# Designing a minibinder against phosphopantetheine adenylyltransferase

The target is bacterial phosphopantetheine adenylyltransferase.

Target sequence: MSRIVVYPGTFDPITLGHMDLIERGLRHFDKLIVAVAASPKKKPLFSLENRVALAKDVTEGMGNIEVIGFSNLLVDFAREHGAKAILRGLRVVSDFEYEFQLANMNRVLAPDLESLFLTPSEQFSFISSTFVREISFLKGDVSKMVHPKVEAALNKTFADLGR

Starting binder sequence: GARAYLERSLARARELLRELERAGSPAEQERVLDALADLFIETFAFLRRRGERRELIEFVRVFVRALGRFHARNPDIDMAKLYNEIDFASDDD

Folding the sequences together gives this model.
């Protein structure tokens, strides 16, 4: 049986930090599902459809990856796709403490799912989607933080909003 | 301060869970679940923005535990949206 992992997140937008973690995850699993959460209360900059499309575009050729949007319970989604683990990234030590509580929550909901944590490569540890959106909103250069297709989408989105 | 804010937020969460248990319709359940999600998001953001790590971690731990106990007693209430909002409140990777 192939070892399948779910990498869940908002991906608003997907960054080079996310792509680094995807690559690292694929070193340990046969298939990785990039699970894009609807997350409506976060009021994402990009629609769910666009976040899925961007993630598909930028992960093309990286390995055995599927990109799927979801709005149901994370542990149910993981089970539906045959995953035995949920992958989370840890950028800073302070993230671990509440990620630990979230992992405990998910273990109660689905005892046979593991939460696994990976840290990004040093060069990507400072990248966050919020930071990317803030810099892009201010017309700053995000070319070292996101794929060129994502940069183009950000530039178009903020130009269309008029800021 | 942060301790008082934490205690008020947890007290409000317990109040909302009591409302949810007594809710008489799916529409009322959805309203209360939405209020719980808003409360989590607001409290998390407030404590995180101010660097109140101890109170933030305690809030998450106690809130999540209370939800788990409630869900075990009320398995037919659809809490998926709330769990997802909690799971992704800190997502910024």
């Amino acid at each position: 049986m192939s070892r399948i992992v779910v990498y869940p997140g908002t991906f608003d937008p997907i960054t080079l930090g996310h792509m680094d973690l995807i690559e690292r995850g694929l070193r340990h699993f046969d298939k990785l599902i990039v699970a894009v959460a609807a997350s409506p209360k976060k009021k994402p900059l990009f629609s769910l459809e666009n976040r899925v499309a961007l993630a598909k575009d930028v992960t093309e050729g990286m390995g055995n990856i599927e990109v799927i949007g979801f709005s149901n319970l994370l542990v149910d989604f993981a089970r539906e796709h045959g995953a035995k683990a949920i992958l989370r990234g840890l950028r800073v030590v302070s993230d671990f403490e509440y990620e630990f509580q979230l992992a405990n929550m998910n273990r109660v909901l689905a005892p046979d799912l593991e939460s696994l944590f990976l840290t990004p490569s040093e060069q990507f540890s400072f990248i966050s989607s919020t930071f990317v959106r803030e810099i892009s909103f201010l017309k700053g250069d995000v070319s070292k933080m996101v794929h060129p297709k994502v940069e183009a989408a950000l530039n178009k989105t903020f130009a269309d909003l008029g800021r | 301060g942060a301790r008082a804010y934490l205690e008020r937020s947890l007290a409000r969460a317990r109040e909302l869970l009591r409302e949810l248990e007594r809710a008489g319709s799916p529409a009322e359940q959805e309203r209360v679940l939405d209020a719980l999600a808003d409360l989590f998001i607001e409290t998390f953001a407030f404590l995180r923005r101010r660097g109140e790590r101890r109170e933030l971690i305690e809030f998450v731990r106690v809130f999540v535990r209370a939800l788990g106990r409630f869900h075990a007693r009320n398995p037919d209430i659809d809490m998926a949206k709330l769990y997802n909002e909690i799971d992704f409140a800190s997502d910024d990777d």

All structures and binding outcomes here are computed, not measured.

## Candidate 1

With binder phenylalanine 44 to tyrosine, isoleucine 57 to arginine, alanine 80 to valine and aspartate 92 to valine, predicted binding is far weaker than in the starting design. Binder Asp92 hydrogen-bonds to target Ser128, Ser129 and Thr130, whereas valine only grazes the surface. That loss is a likely cause, though the substitutions are not tested separately.

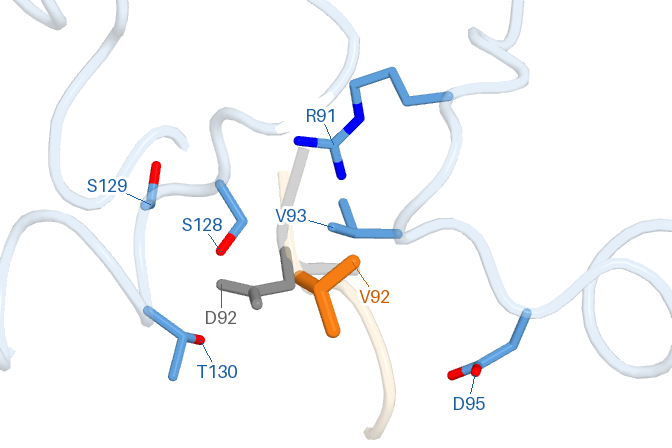
Aspartate 92 to valine near target Arg91, Ser128, Ser129 and Thr130, with the old side chain gray, the new one orange and target residues blue. Throughout, dashed lines are the polar contacts of just the one model drawn; some don't hold up in repeat predictions, and the text doesn't count them.

## Candidate 2

For aspartate 34 to lysine and aspartate 38 to asparagine, modelled binding is lower. Both aspartates form salt bridges with target Lys41. The asparagine manages a hydrogen bond and the new lysine makes no lasting contact, suggesting that negative charge matters here. The starting design remains the running best.

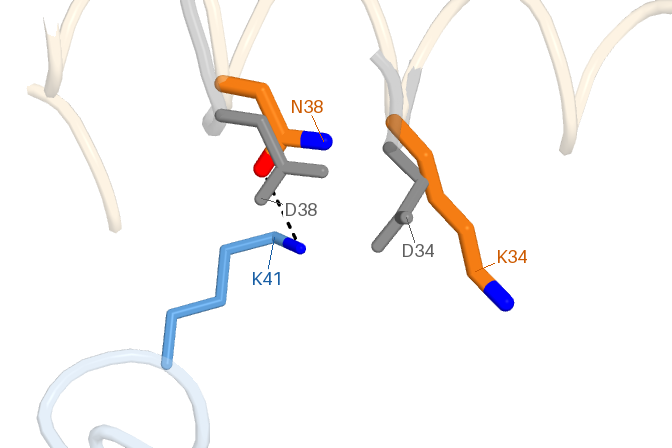
Aspartate 38 to asparagine and aspartate 34 to lysine, with target Lys41.

## Candidate 3

Per the model, combining isoleucine 41 to leucine, valine 64 to isoleucine and aspartate 87 to methionine probably boosts affinity greatly. This becomes the running best.

Binder Asp87 makes polar bonds with target Arg88 and Asn106. Methionine gives these up and lies against target Leu74, Arg88, Leu102 and Met105, a largely greasy pocket that plausibly suits it better than a carboxylate. Binder Ile64 keeps target Met105 and also reaches Gln101, while binder Leu41 still rests on target Lys41. The credit belongs to the set.

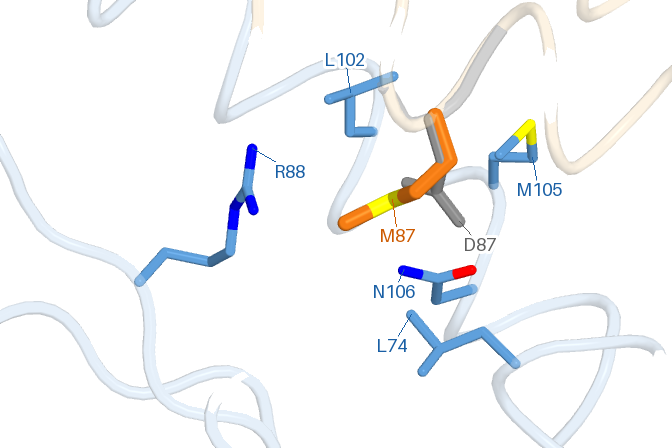
Aspartate 87 to methionine among target Leu74, Arg88, Leu102, Met105 and Asn106.

## Candidate 4

The variant with isoleucine 57 to alanine, isoleucine 64 to valine, serine 90 to alanine and aspartate 93 to asparagine has impaired predicted binding. The shorter side chains at binder positions 57 and 64 lose target Tyr98 and Gln101, respectively, and binder Ile86 and Met87 leave target Met105. Thinner packing seems to outweigh the asparagine's new hydrogen bonds to target Thr10 and Lys42.

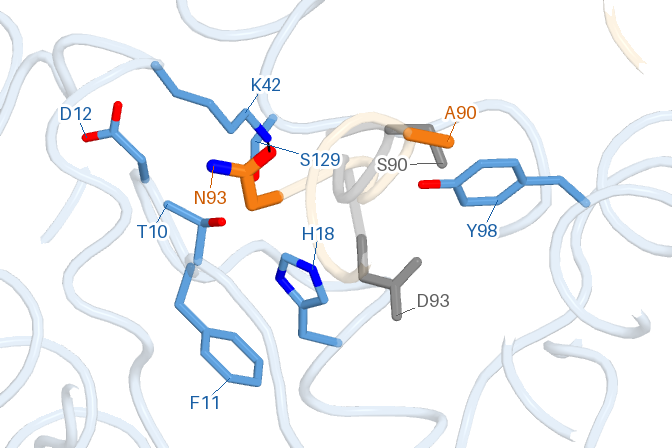
Aspartate 93 to asparagine and serine 90 to alanine near target Thr10, His18, Lys42 and Tyr98, with the old binder superposed on the new pose.

## Candidate 5

In silico, affinity declines sharply with alanine 37 to tryptophan, isoleucine 86 to methionine, aspartate 91 to glutamine and aspartate 93 to tyrosine. Binder Gln91 finds other partners but lacks the aspartate's salt bridge to target Arg88 and hydrogen bonds to Thr10 and Lys42. Binder position 86 also loses target Tyr98 and Met105. Either loss could contribute.

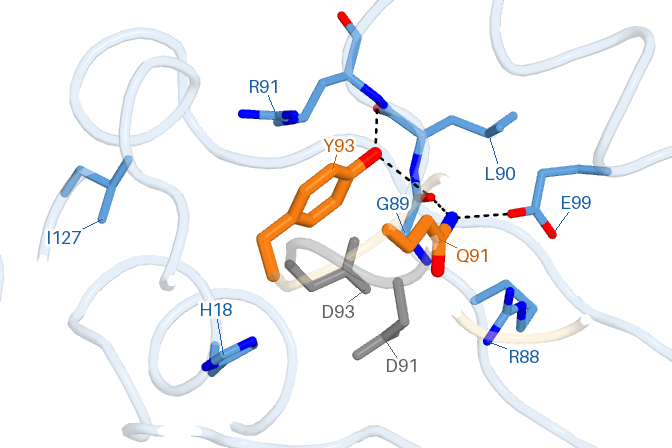
Aspartate 93 to tyrosine and aspartate 91 to glutamine near target His18, Arg88, Arg91 and Glu99.

## Candidate 6

When phenylalanine 40 to tyrosine, phenylalanine 44 to tyrosine, leucine 56 to tryptophan and methionine 87 to leucine enter the running best, predicted binding is essentially unchanged. Binder position 44 releases target Tyr98, but binder Tyr40 and Trp56 engage it, perhaps compensating. Leucine retains most of methionine's pocket contacts.

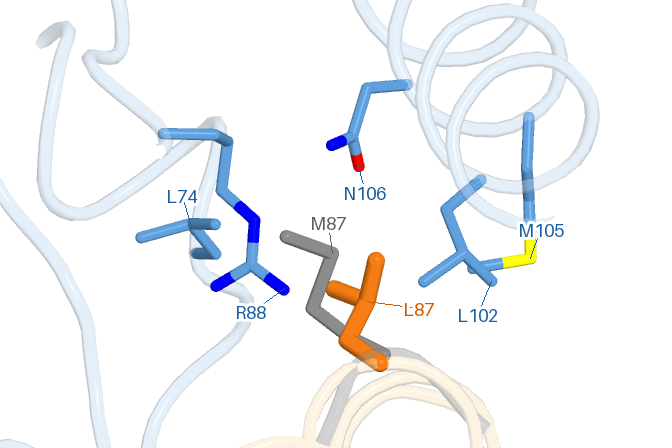
Methionine 87 to leucine among target Leu74, Arg88, Leu102 and Met105.

## Candidate 7

With arginine 3 to glutamate and serine 25 to threonine, computed binding is about as strong as in the running best. Neither position has a persistent target contact before or after.

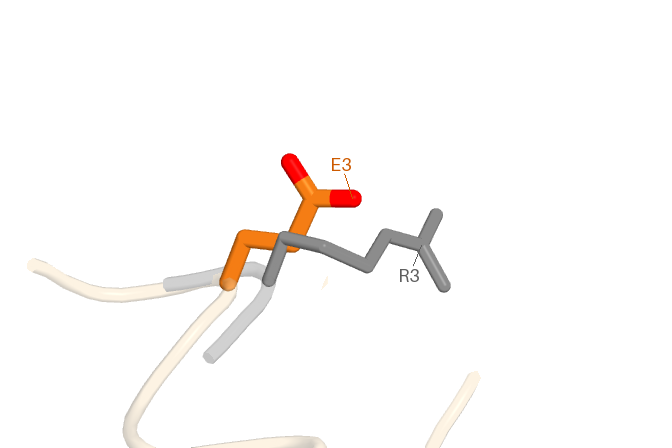
Arginine 3 to glutamate, with no target residue close enough to draw.

## Candidate 8

For arginine 53 to asparagine and arginine 61 to serine, predicted binding is steady. Binder Asn53 replaces a salt bridge to target Glu97 with hydrogen bonds to Glu97 and Tyr98, while binder Ser61 only brushes target Gln101, where arginine packed. Neither arginine appears essential.

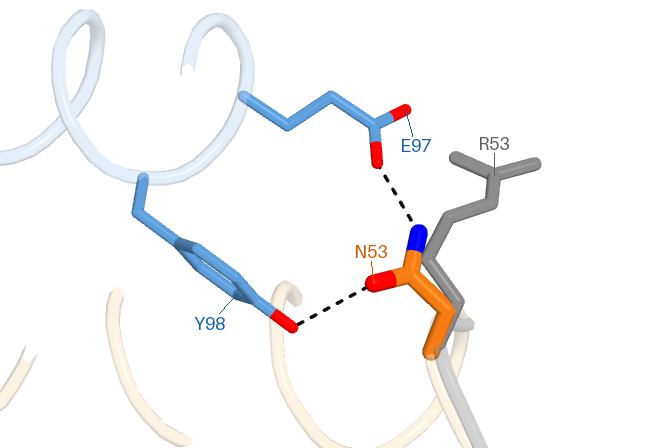
Arginine 53 to asparagine beside target Glu97 and Tyr98.

## Candidate 9

Per the model, combining isoleucine 57 to serine, isoleucine 64 to valine, alanine 80 to glycine and glutamate 85 to aspartate probably lowers affinity. Every side chain shrinks, reducing packing on target Tyr98, Gln101 and Leu73 and removing a hydrogen bond to the target Lys41 backbone. The serine's new hydrogen bond to target Glu97 apparently cannot compensate.

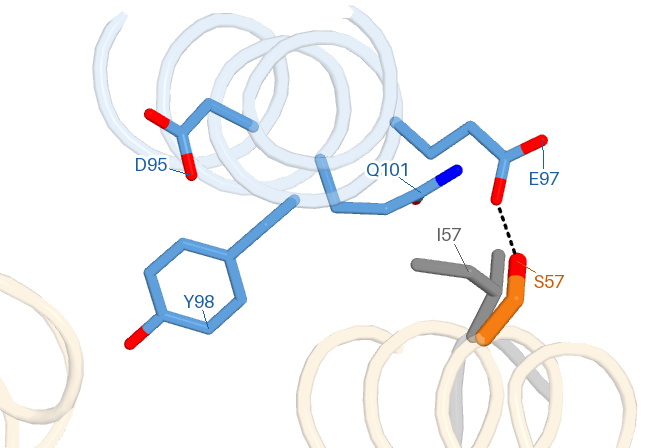
Isoleucine 57 to serine near target Glu97, Tyr98 and Gln101.

## Candidate 10

The variant with tyrosine 83 to leucine, isoleucine 86 to leucine, aspartate 92 to leucine and aspartate 93 to tyrosine has severely impaired modelled binding. Binder position 92 loses its salt bridge to target Arg91 and its hydrogen bonds to Ser128 through Thr130. Its leucine lies largely among charged residues, likely a poor exchange.

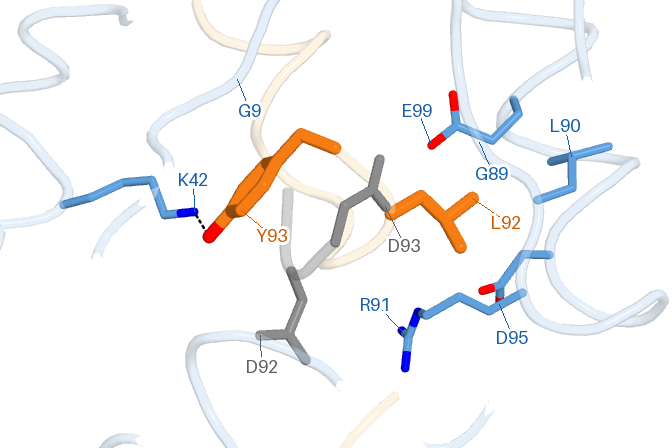
Aspartate 93 to tyrosine and aspartate 92 to leucine near target Gly9, Arg91, Asp95 and Glu99.

## Candidate 11

In silico, isoleucine 57 to alanine, tyrosine 83 to lysine, methionine 87 to tryptophan and serine 90 to alanine leave affinity on par with the running best. Tryptophan fits against target Pro8, Leu74 and Arg88, and lysine keeps tyrosine's packing on target Met105 and Leu109. Both alanines also occur in candidate 4, hinting that the decline there involves binder position 64 or 93.

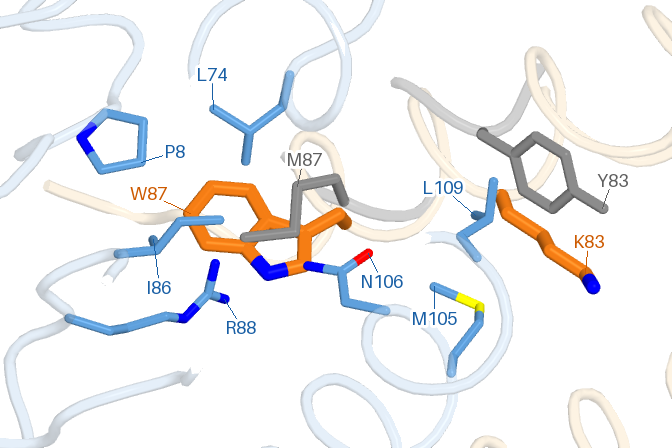
Methionine 87 to tryptophan and tyrosine 83 to lysine near target Pro8, Leu74, Arg88, Met105 and Leu109.

## Candidate 12

When alanine 37 to leucine and phenylalanine 40 to alanine are introduced, predicted binding is greatly weakened. Direct contacts explain little: binder position 37 still touches target Lys41, and binder Phe40 only skimmed target Tyr98. Binder Ile64, Ile86 and Met87 all lose some packing, so the phenylalanine may support the fold behind the interface.

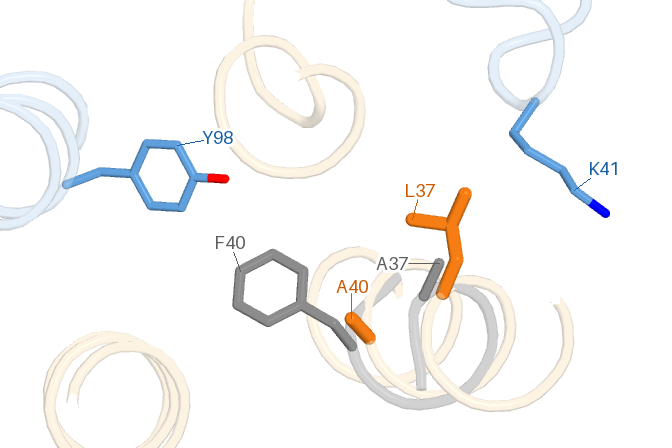
Alanine 37 to leucine and phenylalanine 40 to alanine, with target Lys41 and Tyr98.

## Candidate 13

With leucine 6 to valine, arginine 50 to serine, glutamate 58 to arginine and serine 90 to glycine, modelled binding is stronger, and all four join candidate 3's substitutions in the running best. Only position 90 contacts the target, exchanging packing on target Tyr98 for a backbone hydrogen bond. Glycine's flexibility may help the binder's tail settle, since its bonds to target Ser128 and Thr130 rearrange. The other substitutions could also contribute.

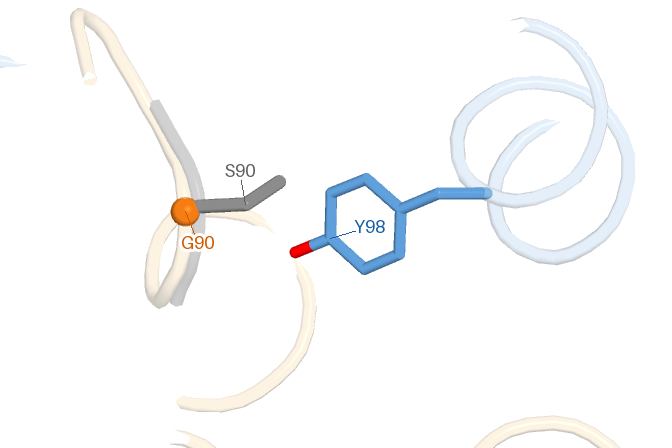
Serine 90 to glycine beside target Tyr98.

## Candidate 14

For alanine 80 to isoleucine, tyrosine 83 to leucine and phenylalanine 88 to glycine, predicted binding is much lower. Binder Phe88 nestles against target Pro8, Gly9, Ala37 and Phe70, whereas glycine keeps only the backbone hydrogen bond to target Lys42. The emptied pocket is the likeliest cause. Binder position 83 also loses target Leu73, but candidate 11 tolerates that.

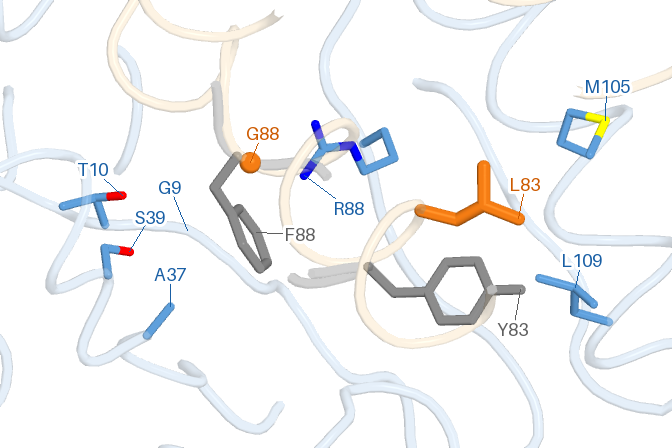
Phenylalanine 88 to glycine and tyrosine 83 to leucine near target Gly9, Ala37, Met105 and Leu109.

## Candidate 15

Per the model, phenylalanine 44 to tyrosine with valine 60 to glutamate probably lowers affinity steeply. Both positions still touch target Tyr98, but position 60 loses target Gln101. Because candidate 6 tolerates the same tyrosine, albeit in different company, suspicion falls on putting a charge where valine packed.

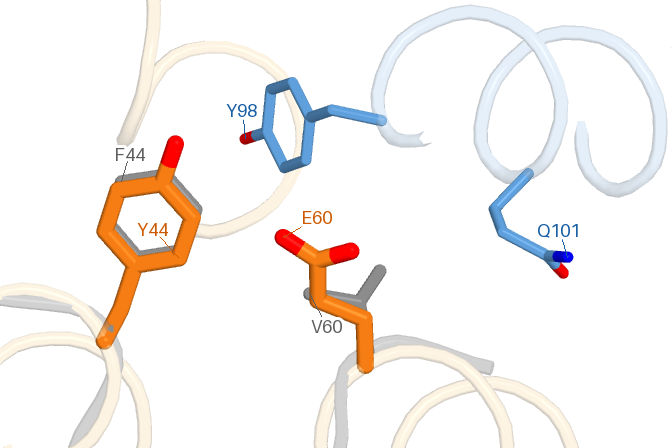
Valine 60 to glutamate and phenylalanine 44 to tyrosine, with target Tyr98 and Gln101.

## Candidate 16

The variant with aspartate 38 to tryptophan, valine 60 to alanine, aspartate 91 to asparagine and aspartate 92 to arginine has impaired computed binding. The aspartates' salt bridges to target Lys41, Arg88 and Arg91 disappear. Binder Arg92 pairs with target Asp95 and Glu99, but also approaches target Arg88 and Arg91, where repulsion may offset that gain.

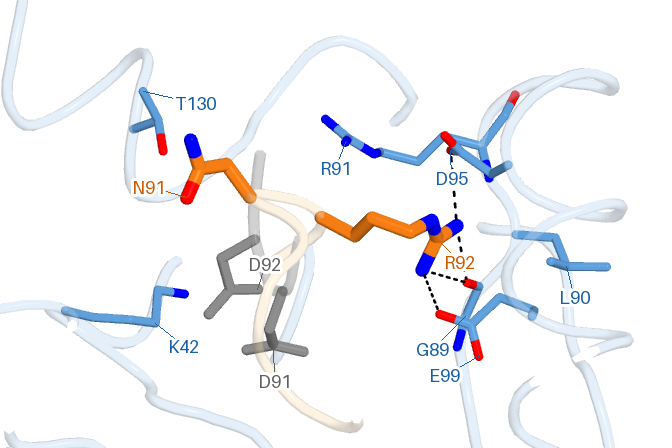
Aspartate 92 to arginine and aspartate 91 to asparagine near target Lys42, Arg91, Asp95 and Glu99.

## Candidate 17

In silico, phenylalanine 44 to histidine with phenylalanine 70 to valine improves affinity over the running best, and both are kept. Histidine preserves ring packing on target Tyr98 and adds a hydrogen bond, while binder Arg53 and Leu56 close around the same tyrosine. This may explain the gain, although binder position 70, which has no stable target contact, could act through the fold.

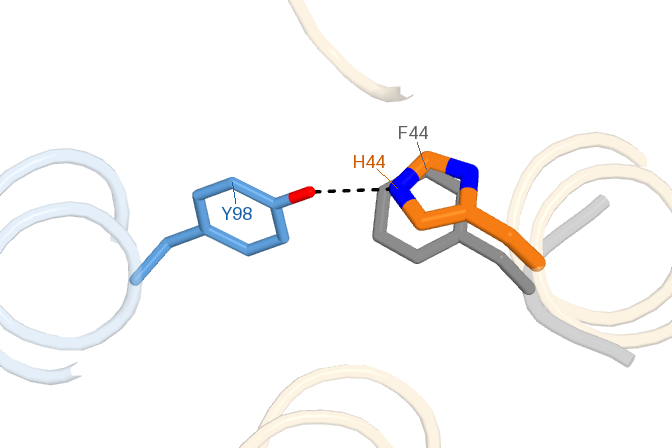
Phenylalanine 44 to histidine beside target Tyr98.

## What the predictions favor

The best design overall is candidate 17, which includes the substitutions of candidates 3 and 13 and is predicted to bind far better than the start, with a confidently modelled interface.

Final binder sequence: GARAYVERSLARARELLRELERAGSPAEQERVLDALADLFLETHAFLRRSGERRELIRFVRVFIRALGRVHARNPDIDMAKLYNEIMFAGDDD

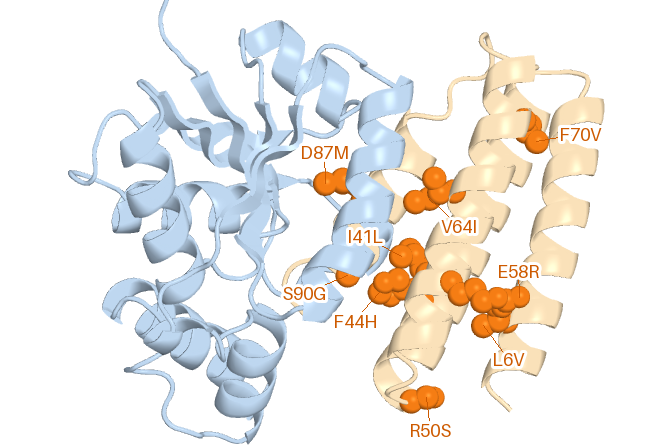
The final complex, with the target pale blue, the binder pale orange and side chains that differ from the start as orange spheres.

Because substitutions come in groups, the preferences of individual positions are inferences. The predictions favor hydrophobic anchors on the binder's fourth helix: Phe88 against target Pro8 and Phe70, and methionine at position 87 against target Leu74 and Leu102, where leucine and tryptophan also appear tolerated.

Along the target helix bearing Tyr98, Gln101 and Met105, they favor nonpolar packing from binder Val60 and Ile64, with binder His44 offering both a ring and a hydrogen bond and Phe40 retained nearby.

They also favor acidic side chains: binder Asp34 and Asp38 for target Lys41, and, after a flexible Gly90, binder Asp91 for target Arg88 and binder Asp92 for target His18, Ser129 and Thr130. They disfavor neutralizing or reversing these charges, placing a charge at binder position 60, removing the rings at 40 or 88, and trimming several packing side chains together with Ile64.